An aspartate on a strand of the target, a cystatin domain-containing protein from Ancylostoma ceylanicum, lay where all three CDRs of the starting nanobody met.

Target sequence: MKTLVVILALCGLAYATNCPNLSEITKEDIDNVNTVALVTVSHAKGNVYKLNYAKYFDVTKTPPPTEYEHSRTLTIECGNKLEDFDYILGCKTETIDCKFARRYDKLTPEEKKLLKIEQ

Starting nanobody: DVQLQESGGGLVQAGGSLRLSCAASGSILSLYIIGWWRQAPGKEREFVARIPQPGIIDLADSVKGRFTISIDSAENTLALQMNRLKPEDTAVYYCFAVGPNYYWGQGTQVTVSS

Computed backbone of the complex, before any changes:
């Protein structure tokens, strides 16, 4: 007899490990990640997104990689949804533990300063 | 500031081809992302094709196998070759670029008659 899947229902809201915050980026957000990158986002299906990496920003303690996979898959494990736009994505572990995803077209001047984006 | 100028739009019969071009006032290779979006009447603007890095091409599923995007770095232009056009491809097509800001062209109308 198979065990009932009751445990999964109780844990769903509390255990979303890959749930990037979509709001304005703070300095604390940047300090809490190892990579910050500009990515293109395309919806694949459900909560799965295709990412193409355009640029890493040298704003964390970890230097940007010199070689990396340009195309990756991101699975969001909460109700947050990404649009088919370009995002600033911050991750402790690329695509597995991402802390923020901010639409690039909504960056404020203060956010651009944190990202060292020249105007 | 980067200024983008599109050309090549027009009326074409279904099954036909059209080539869009976009000239940029600054070096295209210095931009983070360059590409094309489109907007059909009454719909939201949607992604068509992007180049996030030289040699990396991102195409919307609806245009894969029919559209080709390329950069001519010597001419500093972006091109969208559109083949086997369908009435569903009818839209205003916008050249776009991502650098310190978003930059958009004024758009060029593509109309595909059935």
């Amino acid at each position: 007899m198979k065990t009932l899947v009751v445990i999964l229902a109780l844990c769903g809201l509390a255990y979303a490990t890959n749930c990037p915050n979509l709001s304005e980026i703070t300095k604390e957000d940047i300090d809490n990640v190892n990579t910050v990158a500009l990515v293109t986002v395309s919806h694949a299906k459900g909560n799965v997104y295709k990412l193409n990496y355009a640029k890493y920003f040298d704003v964390t303690k970890t230097p940007p990689p010199t070689e990396y996979e340009h195309s990756r898959t991101l699975t969001i494990e909460c109700g947050n949804k990404l649009e088919d736009f370009d995002y600033i994505l911050g991750c402790k572990t690329e695509t597995i533990d991402c802390k923020f995803a901010r639409r690039y077209d909504k960056l404020t001047p203060e956010e651009k300063k944190l990202l060292k984006i020249e105007q | 500031d980067v200024q983008l100028q599109e050309s090549g739009g027009g009326l074409v019969q279904a099954g036909g081809s059209l080539r869009l071009s976009c000239a940029a006032s600054g070096s295209i290779l210095s931009l983070y992302i360059i590409g094309w979006w489109r907007q059909a009447p009454g719909k939201e603007r949607e992604f068509v094709a992007r180049i996030p890095q030289p040699g990396i091409i991102d195409l919307a599923d609806s245009v894969k196998g029919r559209f080709t995007i390329s950069i001519d770095s010597a001419e500093n232009t972006l091109a969208l070759q559109m083949n086997r056009l369908k009435p569903e491809d009818t839209a205003v097509y916008y050249c776009f670029a991502v650098g310190p800001n978003y930059y958009w062209g004024q758009g060029t109308q593509v109309t595909v008659s059935s």

That aspartate was D86. Numbering runs sequentially along each chain, not by an antibody scheme. All structures and all effects of mutations were computed, not measured. Each mutant was made from the reference, the best nanobody up to that point.

## Position 50

The mutation was R to Y at position 50, in CDR2, where arginine formed a salt bridge with target D86, hydrogen-bonded to S42 and rested on T40. The prediction amounted to a large loss for binding. The mutant could not be placed reliably, perhaps because tyrosine lacks arginine's flexible reach and multiple hydrogen-bond donors.

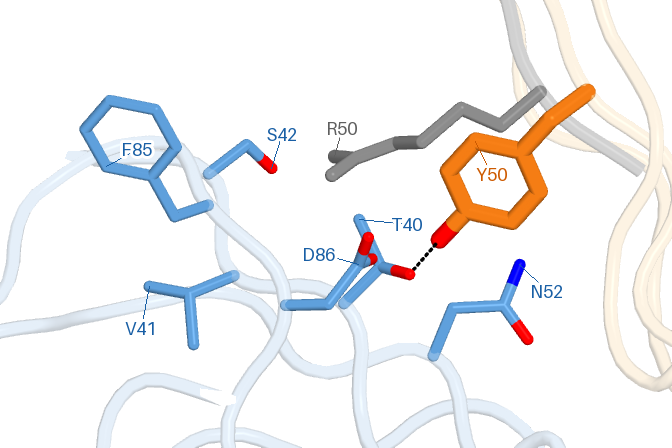
R to Y at position 50, with the old side chain gray, the new one orange, and target residues including T40, S42 and D86 blue. Dashes in these pictures mark polar contacts in a single prediction; a bond that most other predictions lack is treated as absent in the text.

## Position 98

V to D at position 98 replaced a CDR3 valine lying against target Y104. Judged against the reference, it conferred greatly diminished predicted binding. No dependable complex emerged. A carboxylate was probably costly to bury beside an aromatic ring and near the target's acidic D86.

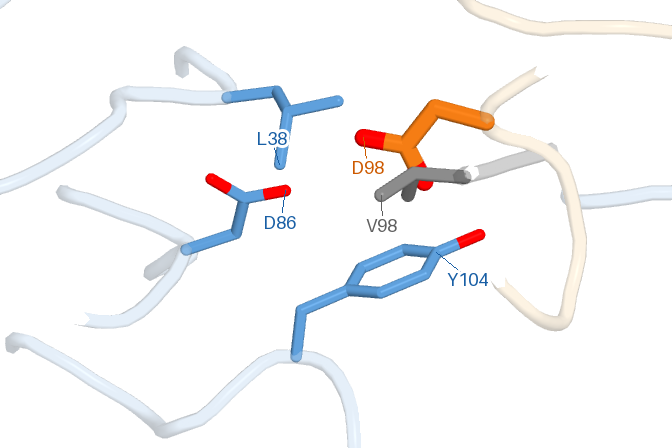
V to D at position 98, with target L38, D86 and Y104.

## Position 101

N to M at position 101 replaced a CDR3 asparagine hydrogen-bonded to target K112. Versus the reference, this mutant was predicted to be the weaker binder. Methionine only grazed target K112 and Q119, which apparently did not repay the lost hydrogen bond.

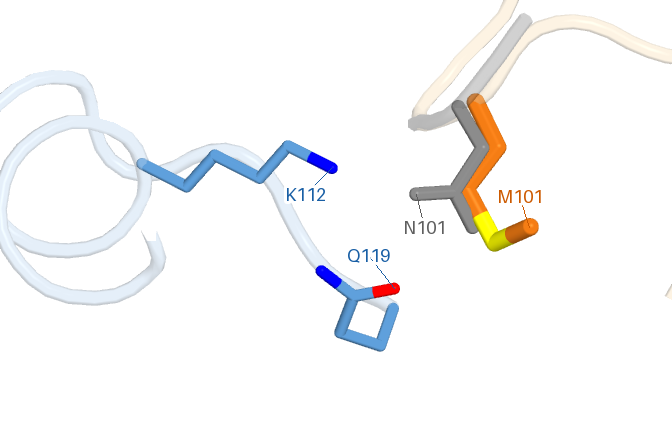
N to M at position 101, with target K112 and Q119.

## Position 56

I to L at position 56 moved the branch point of a CDR2 side chain resting on target H70. The computed verdict was a worse binder. Leucine made a backbone hydrogen bond to target N52 but no longer leaned on H70, which may explain the cost in this background.

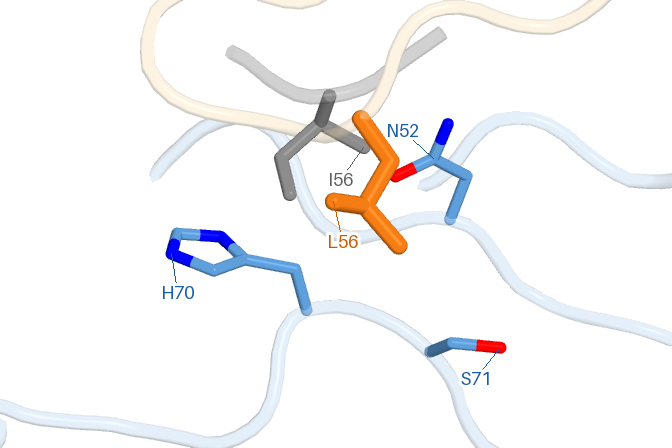
I to L at position 56, with target N52, H70 and S71.

## Position 102

Y to D at position 102 replaced a CDR3 tyrosine that hydrogen-bonded to target D86 and lay against both D86 and D105. Introduced into the reference, it produced a large loss in predicted binding. The modelled complex became uncertain, plausibly because the mutation removed the ring and set a negative charge beside two target acids.

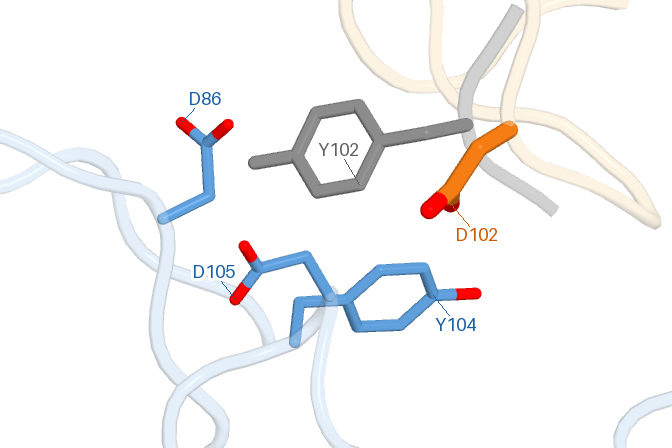
Y to D at position 102, overlaid on the reference pose, with target D86, Y104 and D105.

## Position 100

P to I at position 100 replaced a CDR3 proline that touched target E118 and made a backbone hydrogen bond to K112. The prediction was that it strengthened binding. Isoleucine kept both contacts and also reached target I117 and Q119. Wider packing or freedom from proline's ring could have been responsible. The mutation was carried forward.

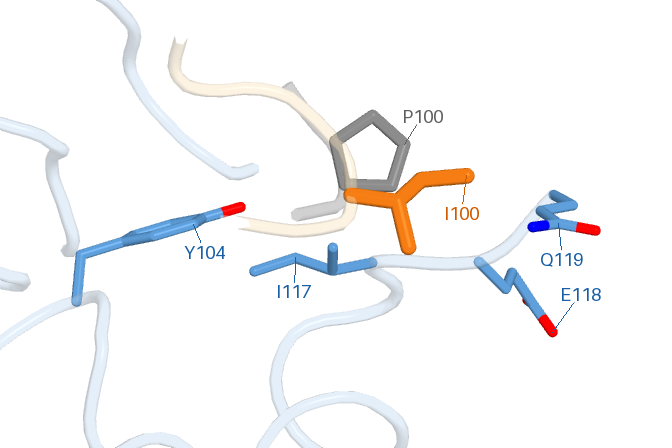
P to I at position 100, with target Y104, I117, E118 and Q119.

## Position 101

N to R at position 101 put a long cation in place of the asparagine bonded to target K112. As modelled, this was a large loss for binding. No trustworthy pose was found, and repulsion from the target lysine is a likely reason.

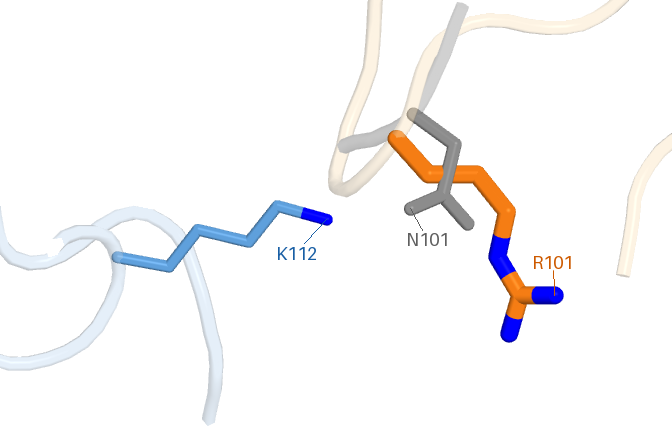
N to R at position 101, with target K112.

## Position 33

I to T at position 33 changed a CDR1 isoleucine nestled among target L38, T40, A54 and D86. Compared with the reference, it gave much poorer predicted binding. The nanobody had no convincing placement, suggesting that the smaller, more polar threonine covered this partly hydrophobic strand surface badly.

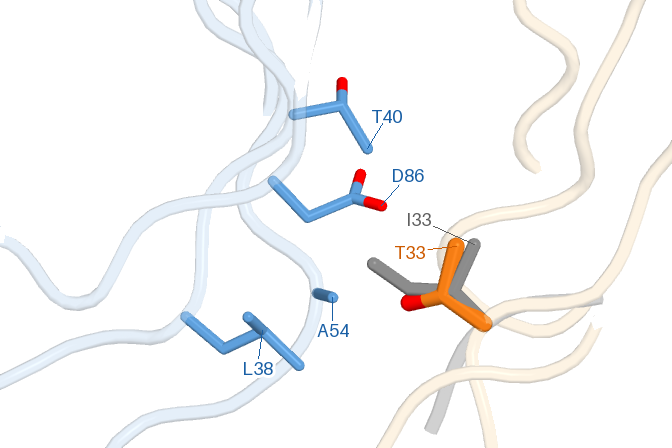
I to T at position 33, overlaid on the reference pose, with target L38, T40, A54 and D86.

## Positions 32 and 102

This mutant combined Y to L at position 32, in CDR1, with Y to R at position 102. The first tyrosine touched target L38, K55 and Y104. The second lay against target F85, D86, Y104 and D105 and hydrogen-bonded to D86. Versus the reference, the mutant was predicted to be much the weaker binder. Its pose was unreliable. Lost aromatic packing is a plausible cause, but neither mutation was tried alone.

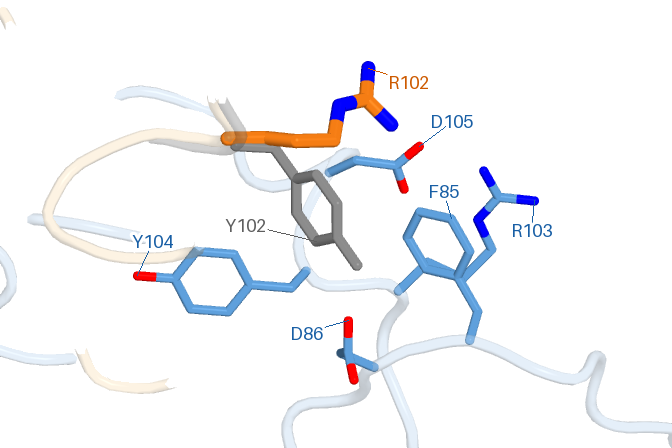
Y to R at position 102, overlaid on the reference pose, with target F85, D86, Y104 and D105.

## Positions 54 and 101

P to D at position 54 came with N to D at position 101. The CDR2 proline had no consistent target contact, while the asparagine hydrogen-bonded to target K112. The computed verdict was a far better binder, and both mutations entered the reference.

Binder D101 formed a salt bridge with target K112, whereas binder D54 only brushed target A54, Y68 and H70. In the framework, W37 gained contact with target T40, and R45 with target F85 and the D84 backbone. Binder I33 lost target T40 and D86, and binder R50 lost a hydrogen bond to the target's V41 backbone. The salt bridge is an attractive explanation, though removing the proline may also have mattered.

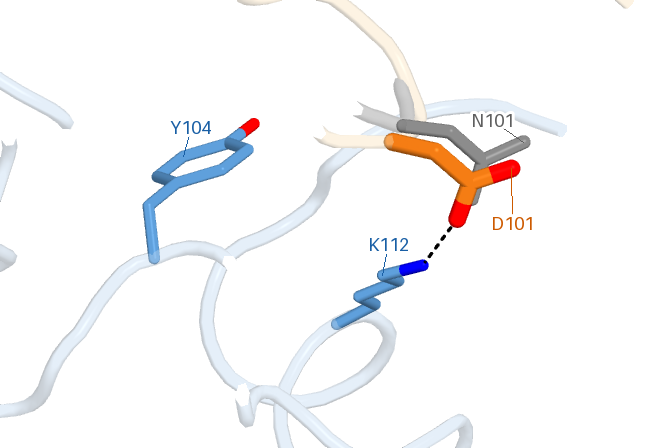
N to D at position 101, with target Y104 and K112.

## Position 54

D to N at position 54 neutralized the aspartate that skimmed target A54, Y68 and H70. In the prediction, this was essentially a non-event for binding. Asparagine hydrogen-bonded to target Y68 without evident benefit. A negative charge here therefore seemed unnecessary, although the reference kept D54.

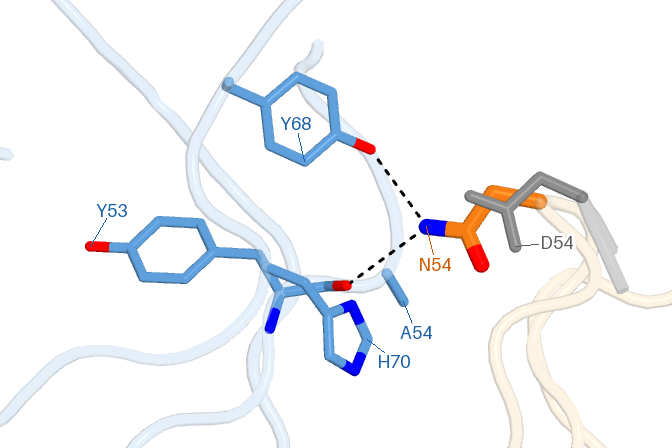
D to N at position 54, with target Y53, A54, Y68 and H70.

## Position 56

I to L at position 56 was tried in the updated reference, where isoleucine still touched target H70. Judged against that reference, it conferred no appreciable change in predicted binding and was not kept. Leucine held on to H70 this time, possibly explaining the tolerance, although binder F47 lost contact with target S42.

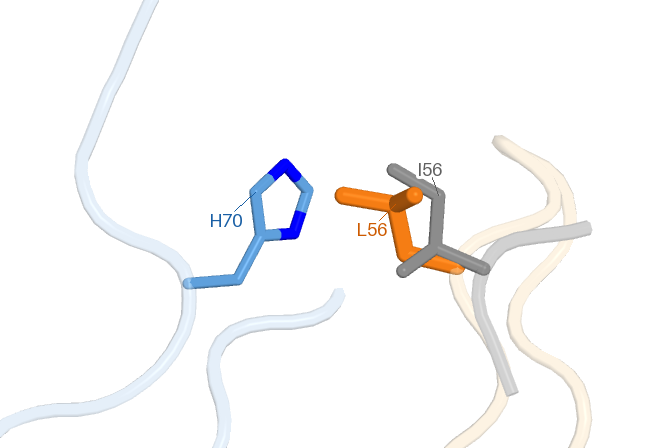
I to L at position 56, with target H70.

## Positions 50 and 56

R to I at position 50 was paired with I to V at position 56. By now the arginine lay against target T40 and N52, hydrogen-bonding to T40 and the backbone of N52 and Y53. The isoleucine touched target H70. Versus the reference, the mutant was expected to bind far more weakly. It found no reliable pose. Losing arginine's hydrogen bonds is the likelier cause, but valine's share was not isolated.

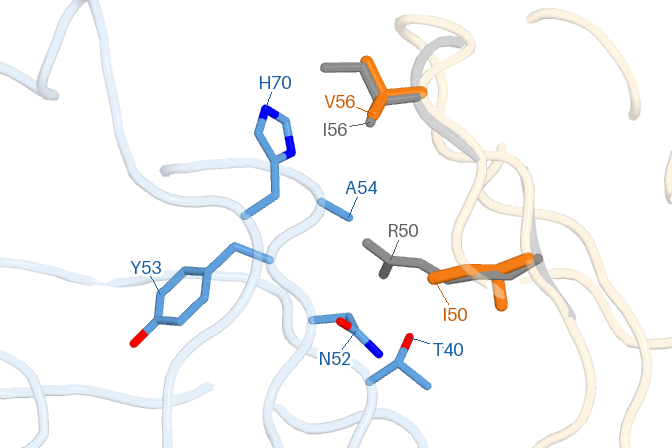
R to I at position 50 and I to V at position 56, overlaid on the reference pose, with target T40, N52, Y53 and H70.

## Positions 58 and 100

D to H at position 58, in CDR2, accompanied I to E at position 100. The aspartate rested on target N52, and the isoleucine on target E118 and Q119, with a backbone hydrogen bond to K112. The computed verdict was a roughly neutral change, and neither mutation was kept.

Histidine added a hydrogen bond to target N52, while glutamate retained the backbone bond but lost the packing. Binder W37, R50 and V98 lost contacts with target T40, Y53 and D86, respectively. Gains and losses may have cancelled, or both positions may simply be tolerant.

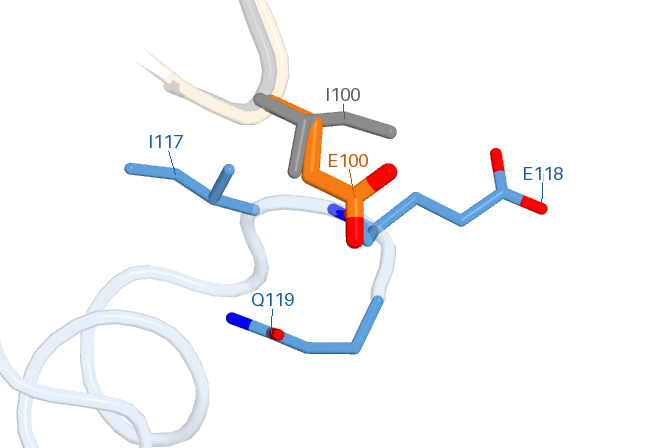
I to E at position 100, with target I117, E118 and Q119.

## Position 52

P to T at position 52 replaced a CDR2 proline sitting against target A54. Introduced into the reference, it produced a gain in predicted binding and was carried forward. Threonine touched the same alanine, and binder R50 stopped packing against target T40. These contacts do not explain the gain, though a less constrained backbone might.

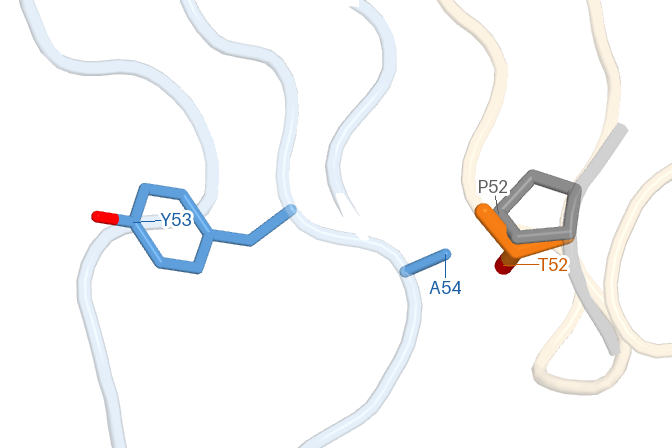
P to T at position 52, with target Y53 and A54.

## Position 56

I to L at position 56 was made with binder T52 in place and the isoleucine still against target H70. The prediction was that it left binding about unchanged. Leucine preserved the contact, suggesting that either isomer could serve here. The reference kept isoleucine.

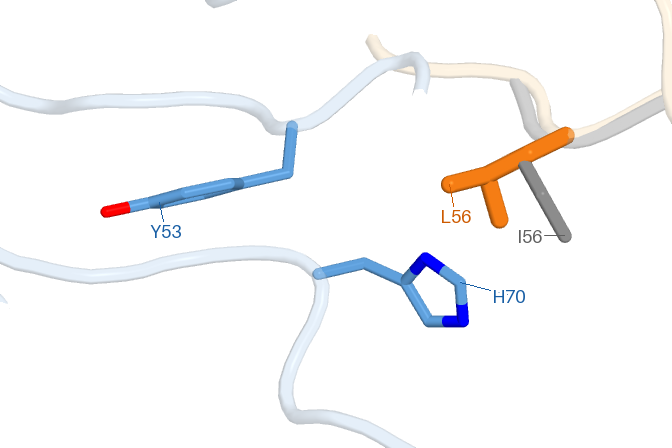
I to L at position 56, with target Y53 and H70.

## Position 50

R to G at position 50 removed the side chain that lay on target N52 and hydrogen-bonded to T40 and the backbone of N52 and Y53. As modelled, this was a large loss for binding. No credible complex remained, probably because glycine could supply none of those side-chain interactions.

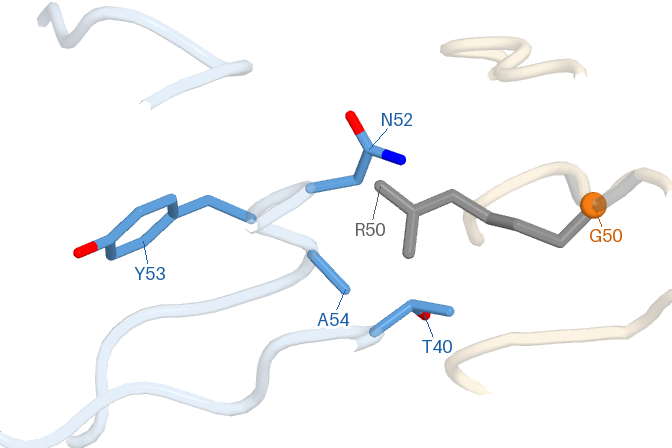
R to G at position 50, overlaid on the reference pose, with target T40, N52, Y53 and A54.

## The resulting design

The best design carried P to T at position 52, P to D at position 54, P to I at position 100 and N to D at position 101. It was predicted to bind far better than the starting nanobody, with a confidently modelled interface.

Final nanobody: DVQLQESGGGLVQAGGSLRLSCAASGSILSLYIIGWWRQAPGKEREFVARITQDGIIDLADSVKGRFTISIDSAENTLALQMNRLKPEDTAVYYCFAVGIDYYWGQGTQVTVSS

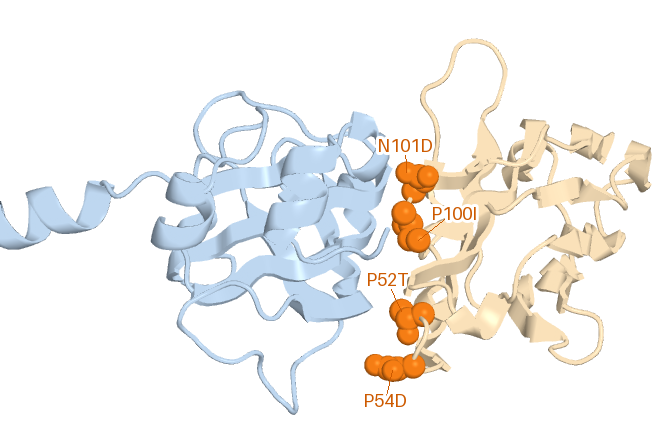
The whole final complex, with the target pale blue, the binder pale orange and the side chains that differ from the start as orange spheres.

## What the predictions favored

Against the target's strands, the predictions favored arginine at binder position 50 for hydrogen bonding and a hydrophobic isoleucine at 33 over target L38 and A54. In CDR3, they favored a nonpolar valine at 98 against target Y104 and tyrosine at 102 bonded to target D86. Position 101 did best with a partner for target K112, with aspartate the leading candidate, although it was tested only in a double mutant. Binder Y32 and framework W37, R45 and F47 also lined the interface but were not probed individually.

Threonine at binder position 52 and isoleucine at 100 were each preferred to proline. Position 54 accepted aspartate or asparagine, and 56 accepted leucine when contact with target H70 survived. The predictions argued against replacing binder R50, putting a small polar residue at 33, placing aspartate at 98 or 102, and facing target K112 with a nonpolar or, above all, a positive side chain at 101.